Q: The target is a BolA-like protein from Betaproteobacteria: MKPTPEALLQRLKQHFPDAHITVQDDSHHHRGHAGAAGGAGHFAVTLVSPVFAGLPTVRRHRLVYDAVADWMPHRIHALSIRAEVPGN

The starting binder is a nanobody: QVQLQESGGGLVQPGGSLRLSCAASGSLSSDVWMGWYRQDPGKGRELVALITRGGTEIYAGSVKGRFTISRDNAKNTVYLEMSSLKPEDTAVYYCNANFGSSPFSGEDFWGQGTQVTVSS

Folding the sequences together gives this model.
Amino acid sequence: MKPTPEALLQRLKQHFPDAHITVQDDSHHHRGHAGAAGGAGHFAVTLVSPVFAGLPTVRRHRLVYDAVADWMPHRIHALSIRAEVPGN
Amino acid sequence: QVQLQESGGGLVQPGGSLRLSCAASGSLSSDVWMGWYRQDPGKGRELVALITRGGTEIYAGSVKGRFTISRDNAKNTVYLEMSSLKPEDTAVYYCNANFGSSPFSGEDFWGQGTQVTVSS
């Protein structure tokens, strides 16, 4: 049920084409959660993009969440987000 | 309206643990999004953790693997379990409720805040 890291990367790149993106699958660190039977994933994502310039952190997290919202909760159960501006 | 009451803040040594609680009262719907933000003086509020309507957990990357959010629907309460605390976790922590069709999109309601200080 969970997306592959490559599928998540590709989805994020579609929404943030100028971003440098890393995706880490952390599903092996999670036990006994509501999504486990469905195969839902736990991911950490880091995006470095000029789109975040001038945005407070909460707005950056909103942009990233919105890009994958349709995968929640059934494919992605937990998401850790780091959203940064290049060169700063 | 919604009232949010935080508890559990305090002073702790680096590496220590705290549990924050936020009890919600008033008119809640199943669509409410709840979480924790924190704020250093002179900065805007930063998301720490959010638990969405569908049970999805969202974390800031800086707290990944150290903090866990949970929700007790019977008590209308969210918890933030904080472990491996670092001095940079020092902030006022605010409970947040957001009534919208997606997280971050509706009207925000805030608690009064609880101070967490991590210092040796």

How does it sit?

A: Numbering is sequential along each chain. Binder CDR2 residues E57 and Y59 form backbone hydrogen bonds with target H77, L79 and I81, running alongside a strand, while T56 touches target M72. Binder I58, P103 and F104 gather around Y65 on a target helix. From the framework, Y37 and L47 meet target V58 and H61, and K64 forms a salt bridge with target D26.

All structures and outcomes here are computed rather than measured, with each effect coming from a comparison of predicted interfaces.

Q: The first round changes the binder with Y59→I and P103→T. What happens?

A: The predicted effect is strongly negative, and the binder has no reliable placement. Y59 lay against target S80, and P103 against target Y65. Losing the aromatic ring or proline's rigidity could each matter.

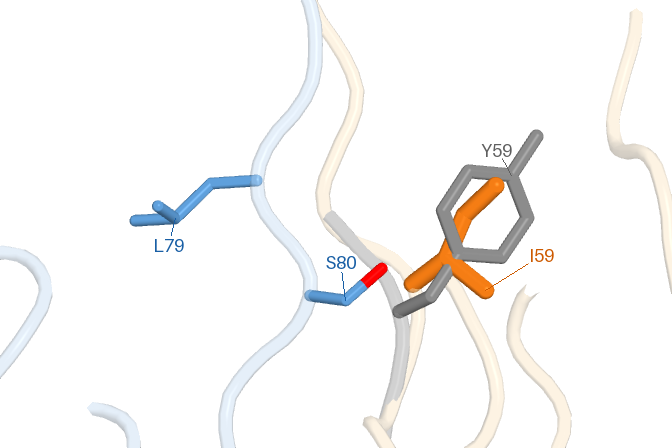
Y59→I laid onto the earlier pose near target L79 and S80, with the old side chain gray, the new orange and target residues blue. These views use one predicted model apiece and draw its polar contacts as dashes; the text counts only contacts that most of the models share.

Q: What about T56→M with P103→F?

A: A large predicted loss. Larger hydrophobic side chains replace those touching target M72 and Y65. They may crowd the interface, but without a dependable pose there are no new contacts to check.

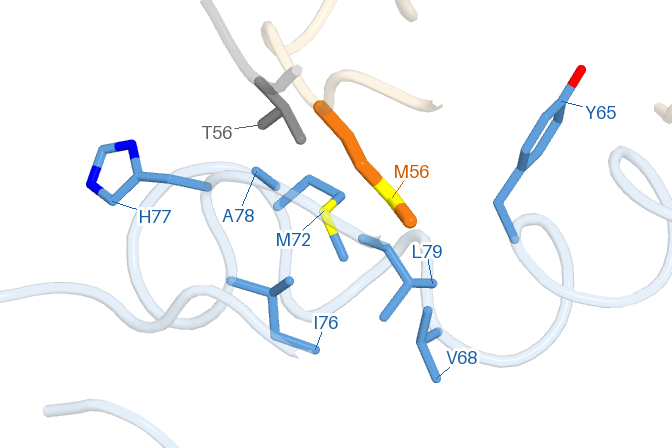
T56→M with target residues including Y65, M72 and H77.

Q: And I58→A with P103→E?

A: This is also strongly negative in the prediction, with no settled pose. Both original residues rested on target Y65. Alanine offers less nonpolar surface and glutamate adds charge, either of which might disturb that packing. The starting design remains the current lead.

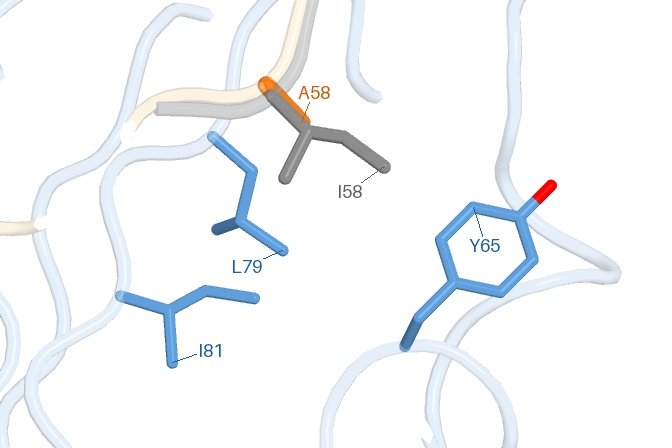
I58→A laid onto the earlier pose near target Y65, L79 and I81.

Q: What do G55→N and T56→G do?

A: They bring a predicted gain and are carried forward. Binder position 55 brushed target H77 and now also grazes P73. Position 56 trades packing on target M72 for faint contact with M72, P73 and H77. Such light contacts hardly explain the gain; moving the flexible glycine along may suit the CDR2 turn.

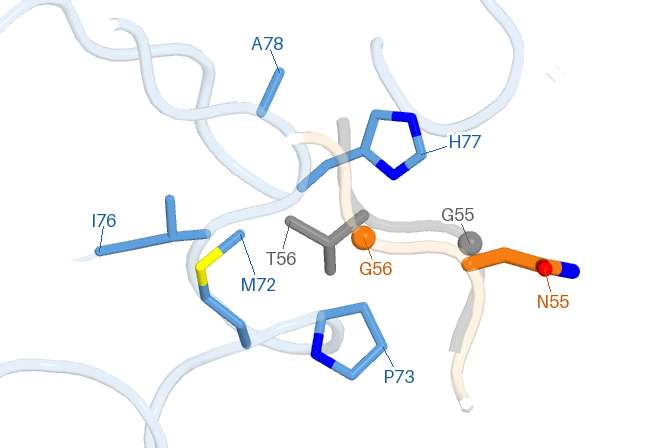
T56→G and G55→N near target M72, P73 and H77.

Q: On that design, how do G54→V and E57→N fare?

A: The predicted loss is large, and the pose becomes uncertain. G54 only skimmed target P73, whereas E57 lay against target H77 and A78 and hydrogen-bonded to H77. Valine may strain the turn, or the shorter asparagine may fall short of its partner.

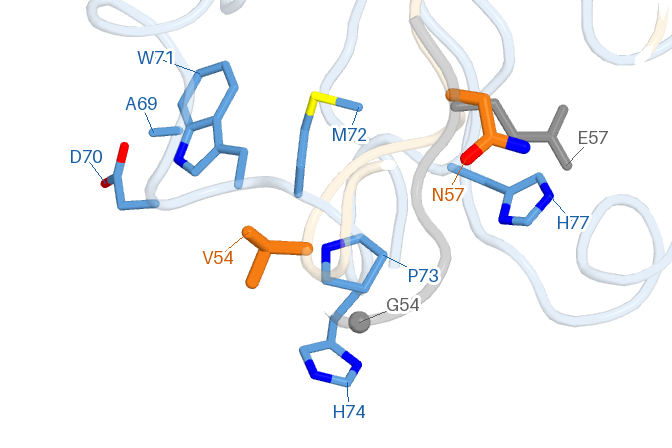
E57→N and G54→V laid onto the earlier pose near target M72, P73 and H77.

Q: What comes of L50→D with P103→R?

A: The predicted effect is positive, making this the current lead. L50 had no steady partner, but D50 touches and hydrogen-bonds to target H61 and forms a salt bridge with target R62. Position 103 shifts from target Y65 to L63.

Elsewhere, binder W33 gains packing on target R62, I58 on target H61, and Y37 a hydrogen bond to target R59. Binder G61 loses a backbone bond to target R82, and F104 leaves target R62. An acid plausibly suits this basic patch, though neither replacement is tested alone.

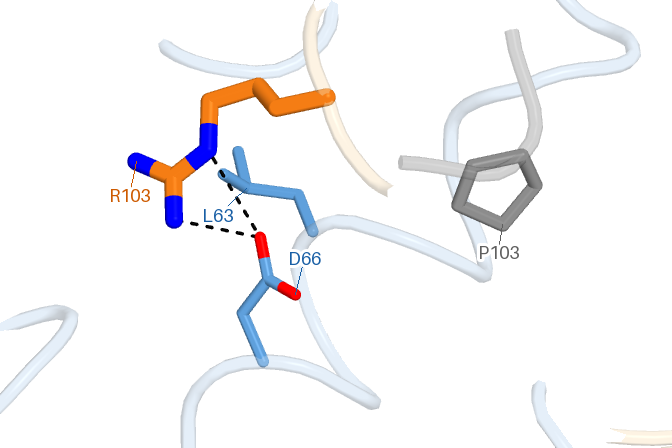
P103→R near target L63 and D66, with the old binder laid onto the new pose.

Q: Next come G56→K and Y59→F. What is the outcome?

A: A large predicted loss, with no trustworthy pose. Lysine adds bulk and charge where glycine grazed target M72, P73 and H77. Phenylalanine keeps the ring beside target S80 but drops the hydroxyl. The two effects cannot be separated.

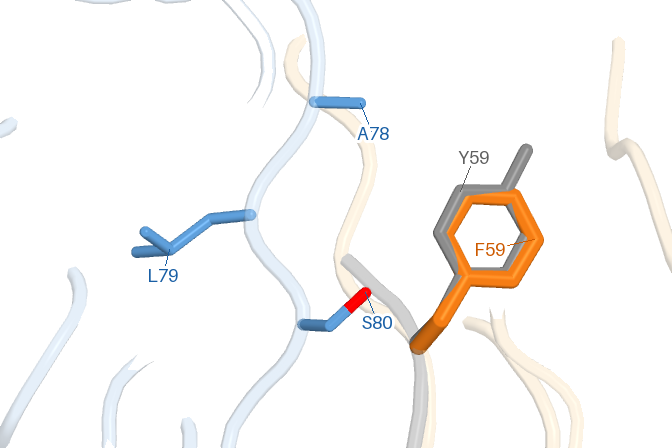
Y59→F laid onto the earlier pose near target A78, L79 and S80.

Q: How about D50→S and S102→A?

A: The predicted effect is heavily negative, and the binder's position is unresolved. Serine lacks the charge to pair with target R62, and alanine lacks the hydroxyl with which S102 could bond to target D66. Two polar links to the helix are probably lost together.

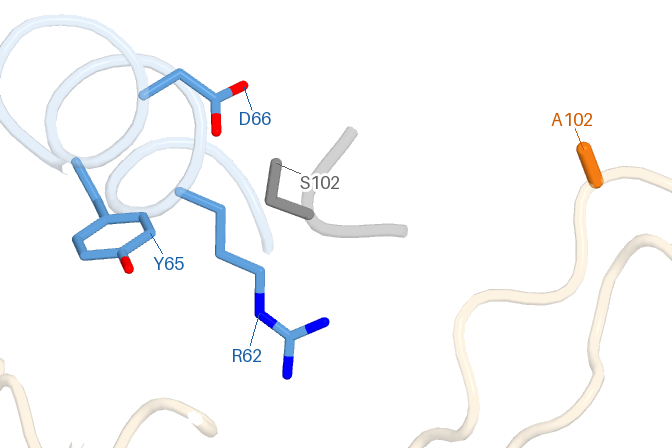
S102→A laid onto the earlier pose near target R62, Y65 and D66.

Q: Suppose D50→L is paired with I58→E?

A: That gives a large predicted loss and no credible pose. Leucine, which the starting design tolerated, gives up the salt bridge to target R62. I58 nestled among target H61, Y65, M72 and I81, a largely nonpolar patch where glutamate is probably costly.

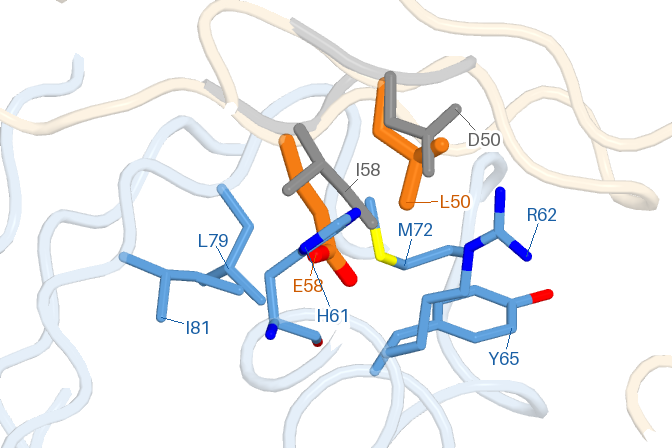
I58→E and D50→L laid onto the earlier pose near target H61, R62, Y65 and I81.

Q: What follows from G54→F and D108→S?

A: The prediction turns sharply negative, leaving the placement in doubt. Phenylalanine may not fit the turn where G54 skimmed target P73, and serine cannot keep D108's salt bridge to target R59.

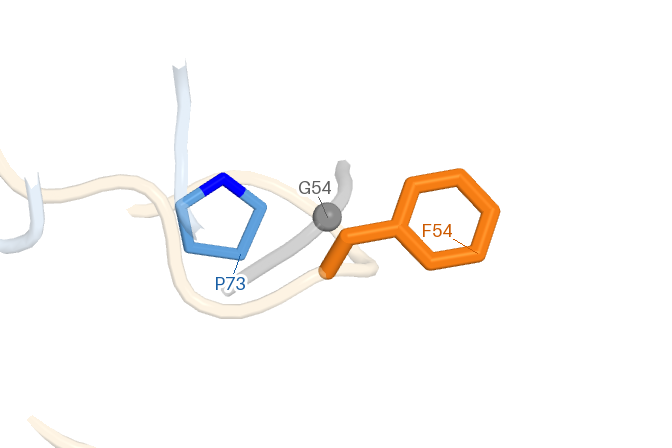
G54→F laid onto the earlier pose near target P73.

Q: And D50→I with R103→K?

A: Another large predicted loss, without a firm pose. Isoleucine cannot make D50's polar bonds to target H61 and R62. Lysine keeps the positive charge but may sit differently against target L63.

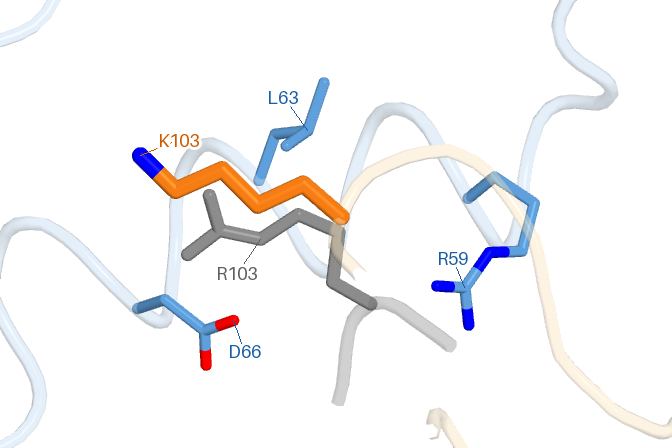
R103→K near target R59, L63 and D66.

Q: What happens with Y59→S and R103→S?

A: The predicted effect is strongly negative, and no clear pose emerges. Small serines replace the large side chains resting on target S80 and L63. Serine could still make Y59's backbone bonds, so lost packing is a plausible cause.

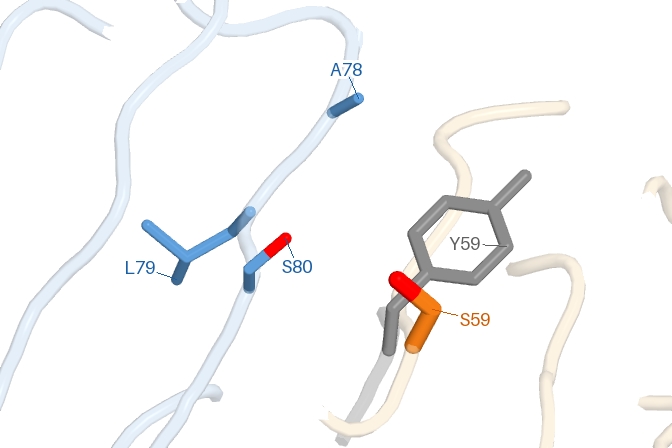
Y59→S near target A78, L79 and S80.

Q: How does Y59→I do alongside N96→Q?

A: The pair brings a large predicted loss and an unreliable pose. The ring beside target S80 goes, and glutamine's extra length may misalign the hydrogen bond N96 made to target R59. Every Y59 replacement so far accompanies a loss, though always with a second change.

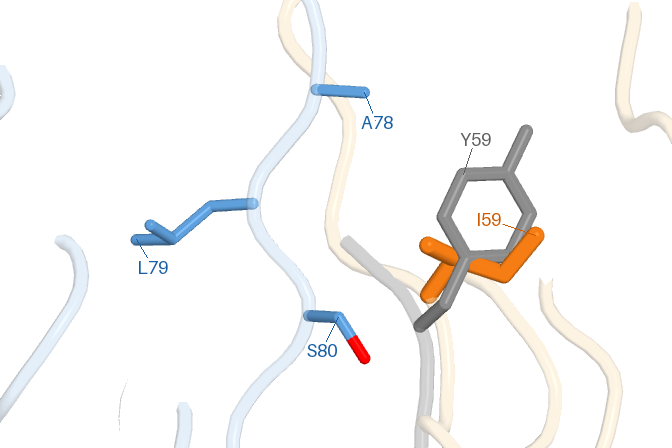
Y59→I near target A78, L79 and S80.

Q: What about W33→Y and S102→H?

A: The predicted effect is negative, though a pose survives. Y33 keeps tryptophan's contact with target Y65 but not R62, and H102 has no steady partner where serine bonded to target D66. Binder Y37 switches its hydrogen bond from target R59 to R62, N98 loses its bond to R62, and D108 gains a salt bridge there. The new links apparently do not compensate.

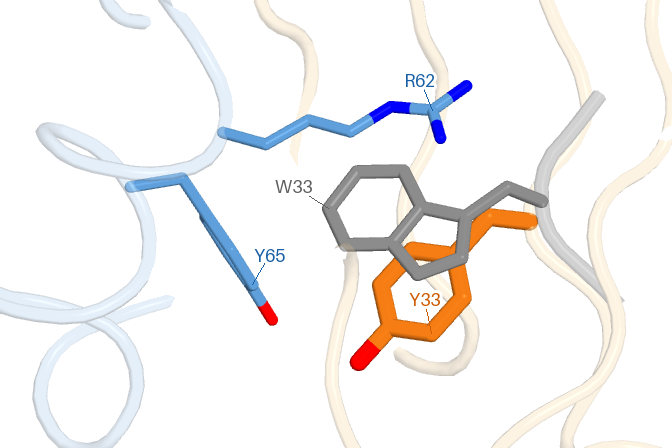
W33→Y near target R62 and Y65.

Q: What do D50→I and I58→V give?

A: A large predicted loss, with no convincing pose. The charge facing target R62 disappears again, and valine offers one carbon less to the patch around target Y65 and M72. Either could contribute.

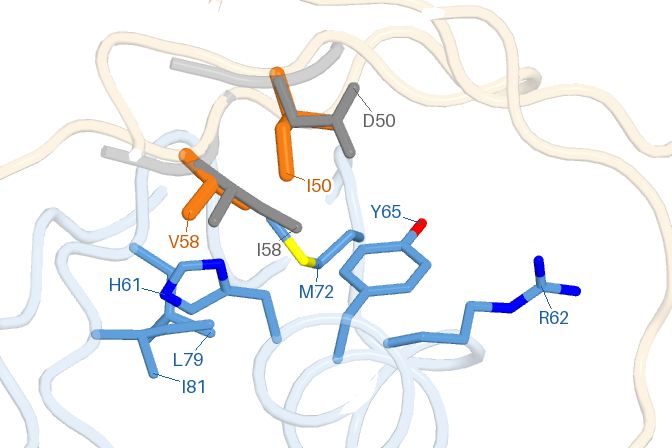
I58→V and D50→I near target H61, R62, Y65 and M72.

Q: And T52→S with G56→W?

A: The predicted effect is strongly negative, and the pose is undetermined. Serine lacks the methyl group T52 could offer target Y65. Tryptophan may overfill the space beside target M72 and H77, consistent with the losses involving methionine and lysine at binder position 56.

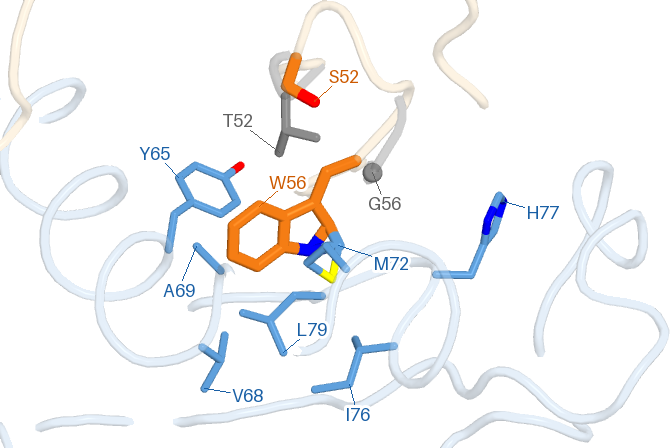
G56→W and T52→S near target Y65, M72 and H77.

Q: Which design is best overall?

A: The one from round six, carrying L50→D, G55→N, T56→G and P103→R. It shows a large predicted gain over the start, with moderate confidence in its interface.

Its sequence is: QVQLQESGGGLVQPGGSLRLSCAASGSLSSDVWMGWYRQDPGKGRELVADITRGNGEIYAGSVKGRFTISRDNAKNTVYLEMSSLKPEDTAVYYCNANFGSSRFSGEDFWGQGTQVTVSS

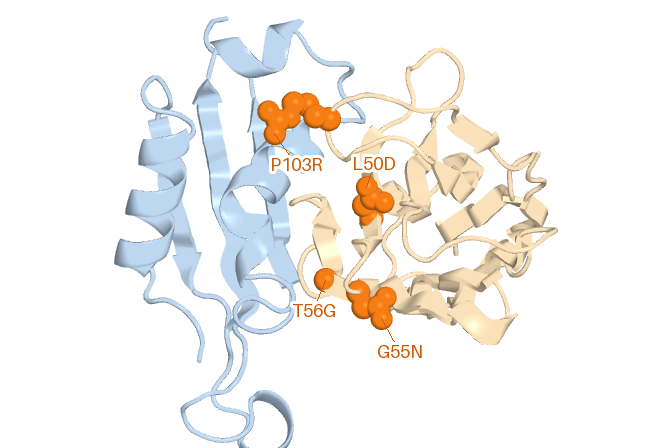
The final complex, with the target pale blue, the binder pale orange and side chains that differ from the start as orange spheres.

Q: What does this target want from a binder?

A: The predictions favor backbone pairing of binder E57 and Y59 along target H77, L79 and I81, with tyrosine resting on S80. They favor hydrophobic I58 among target H61, Y65, M72 and I81, with binder W33 and T52 also covering Y65.

The basic helix face suits acidic and polar partners: binder D50 and N98 for target R62, and binder D108, N96 and Y37 for target R59. Binder S102 bonds to target D66, R103 rests on target L63, and K64 pairs with target D26.

The predictions disfavor bulk at binder positions 54 and 56, removing the acids at 50 and 108, shrinking or charging 58, and replacing Y59. Because every round pairs two replacements, these single-position preferences remain inferences.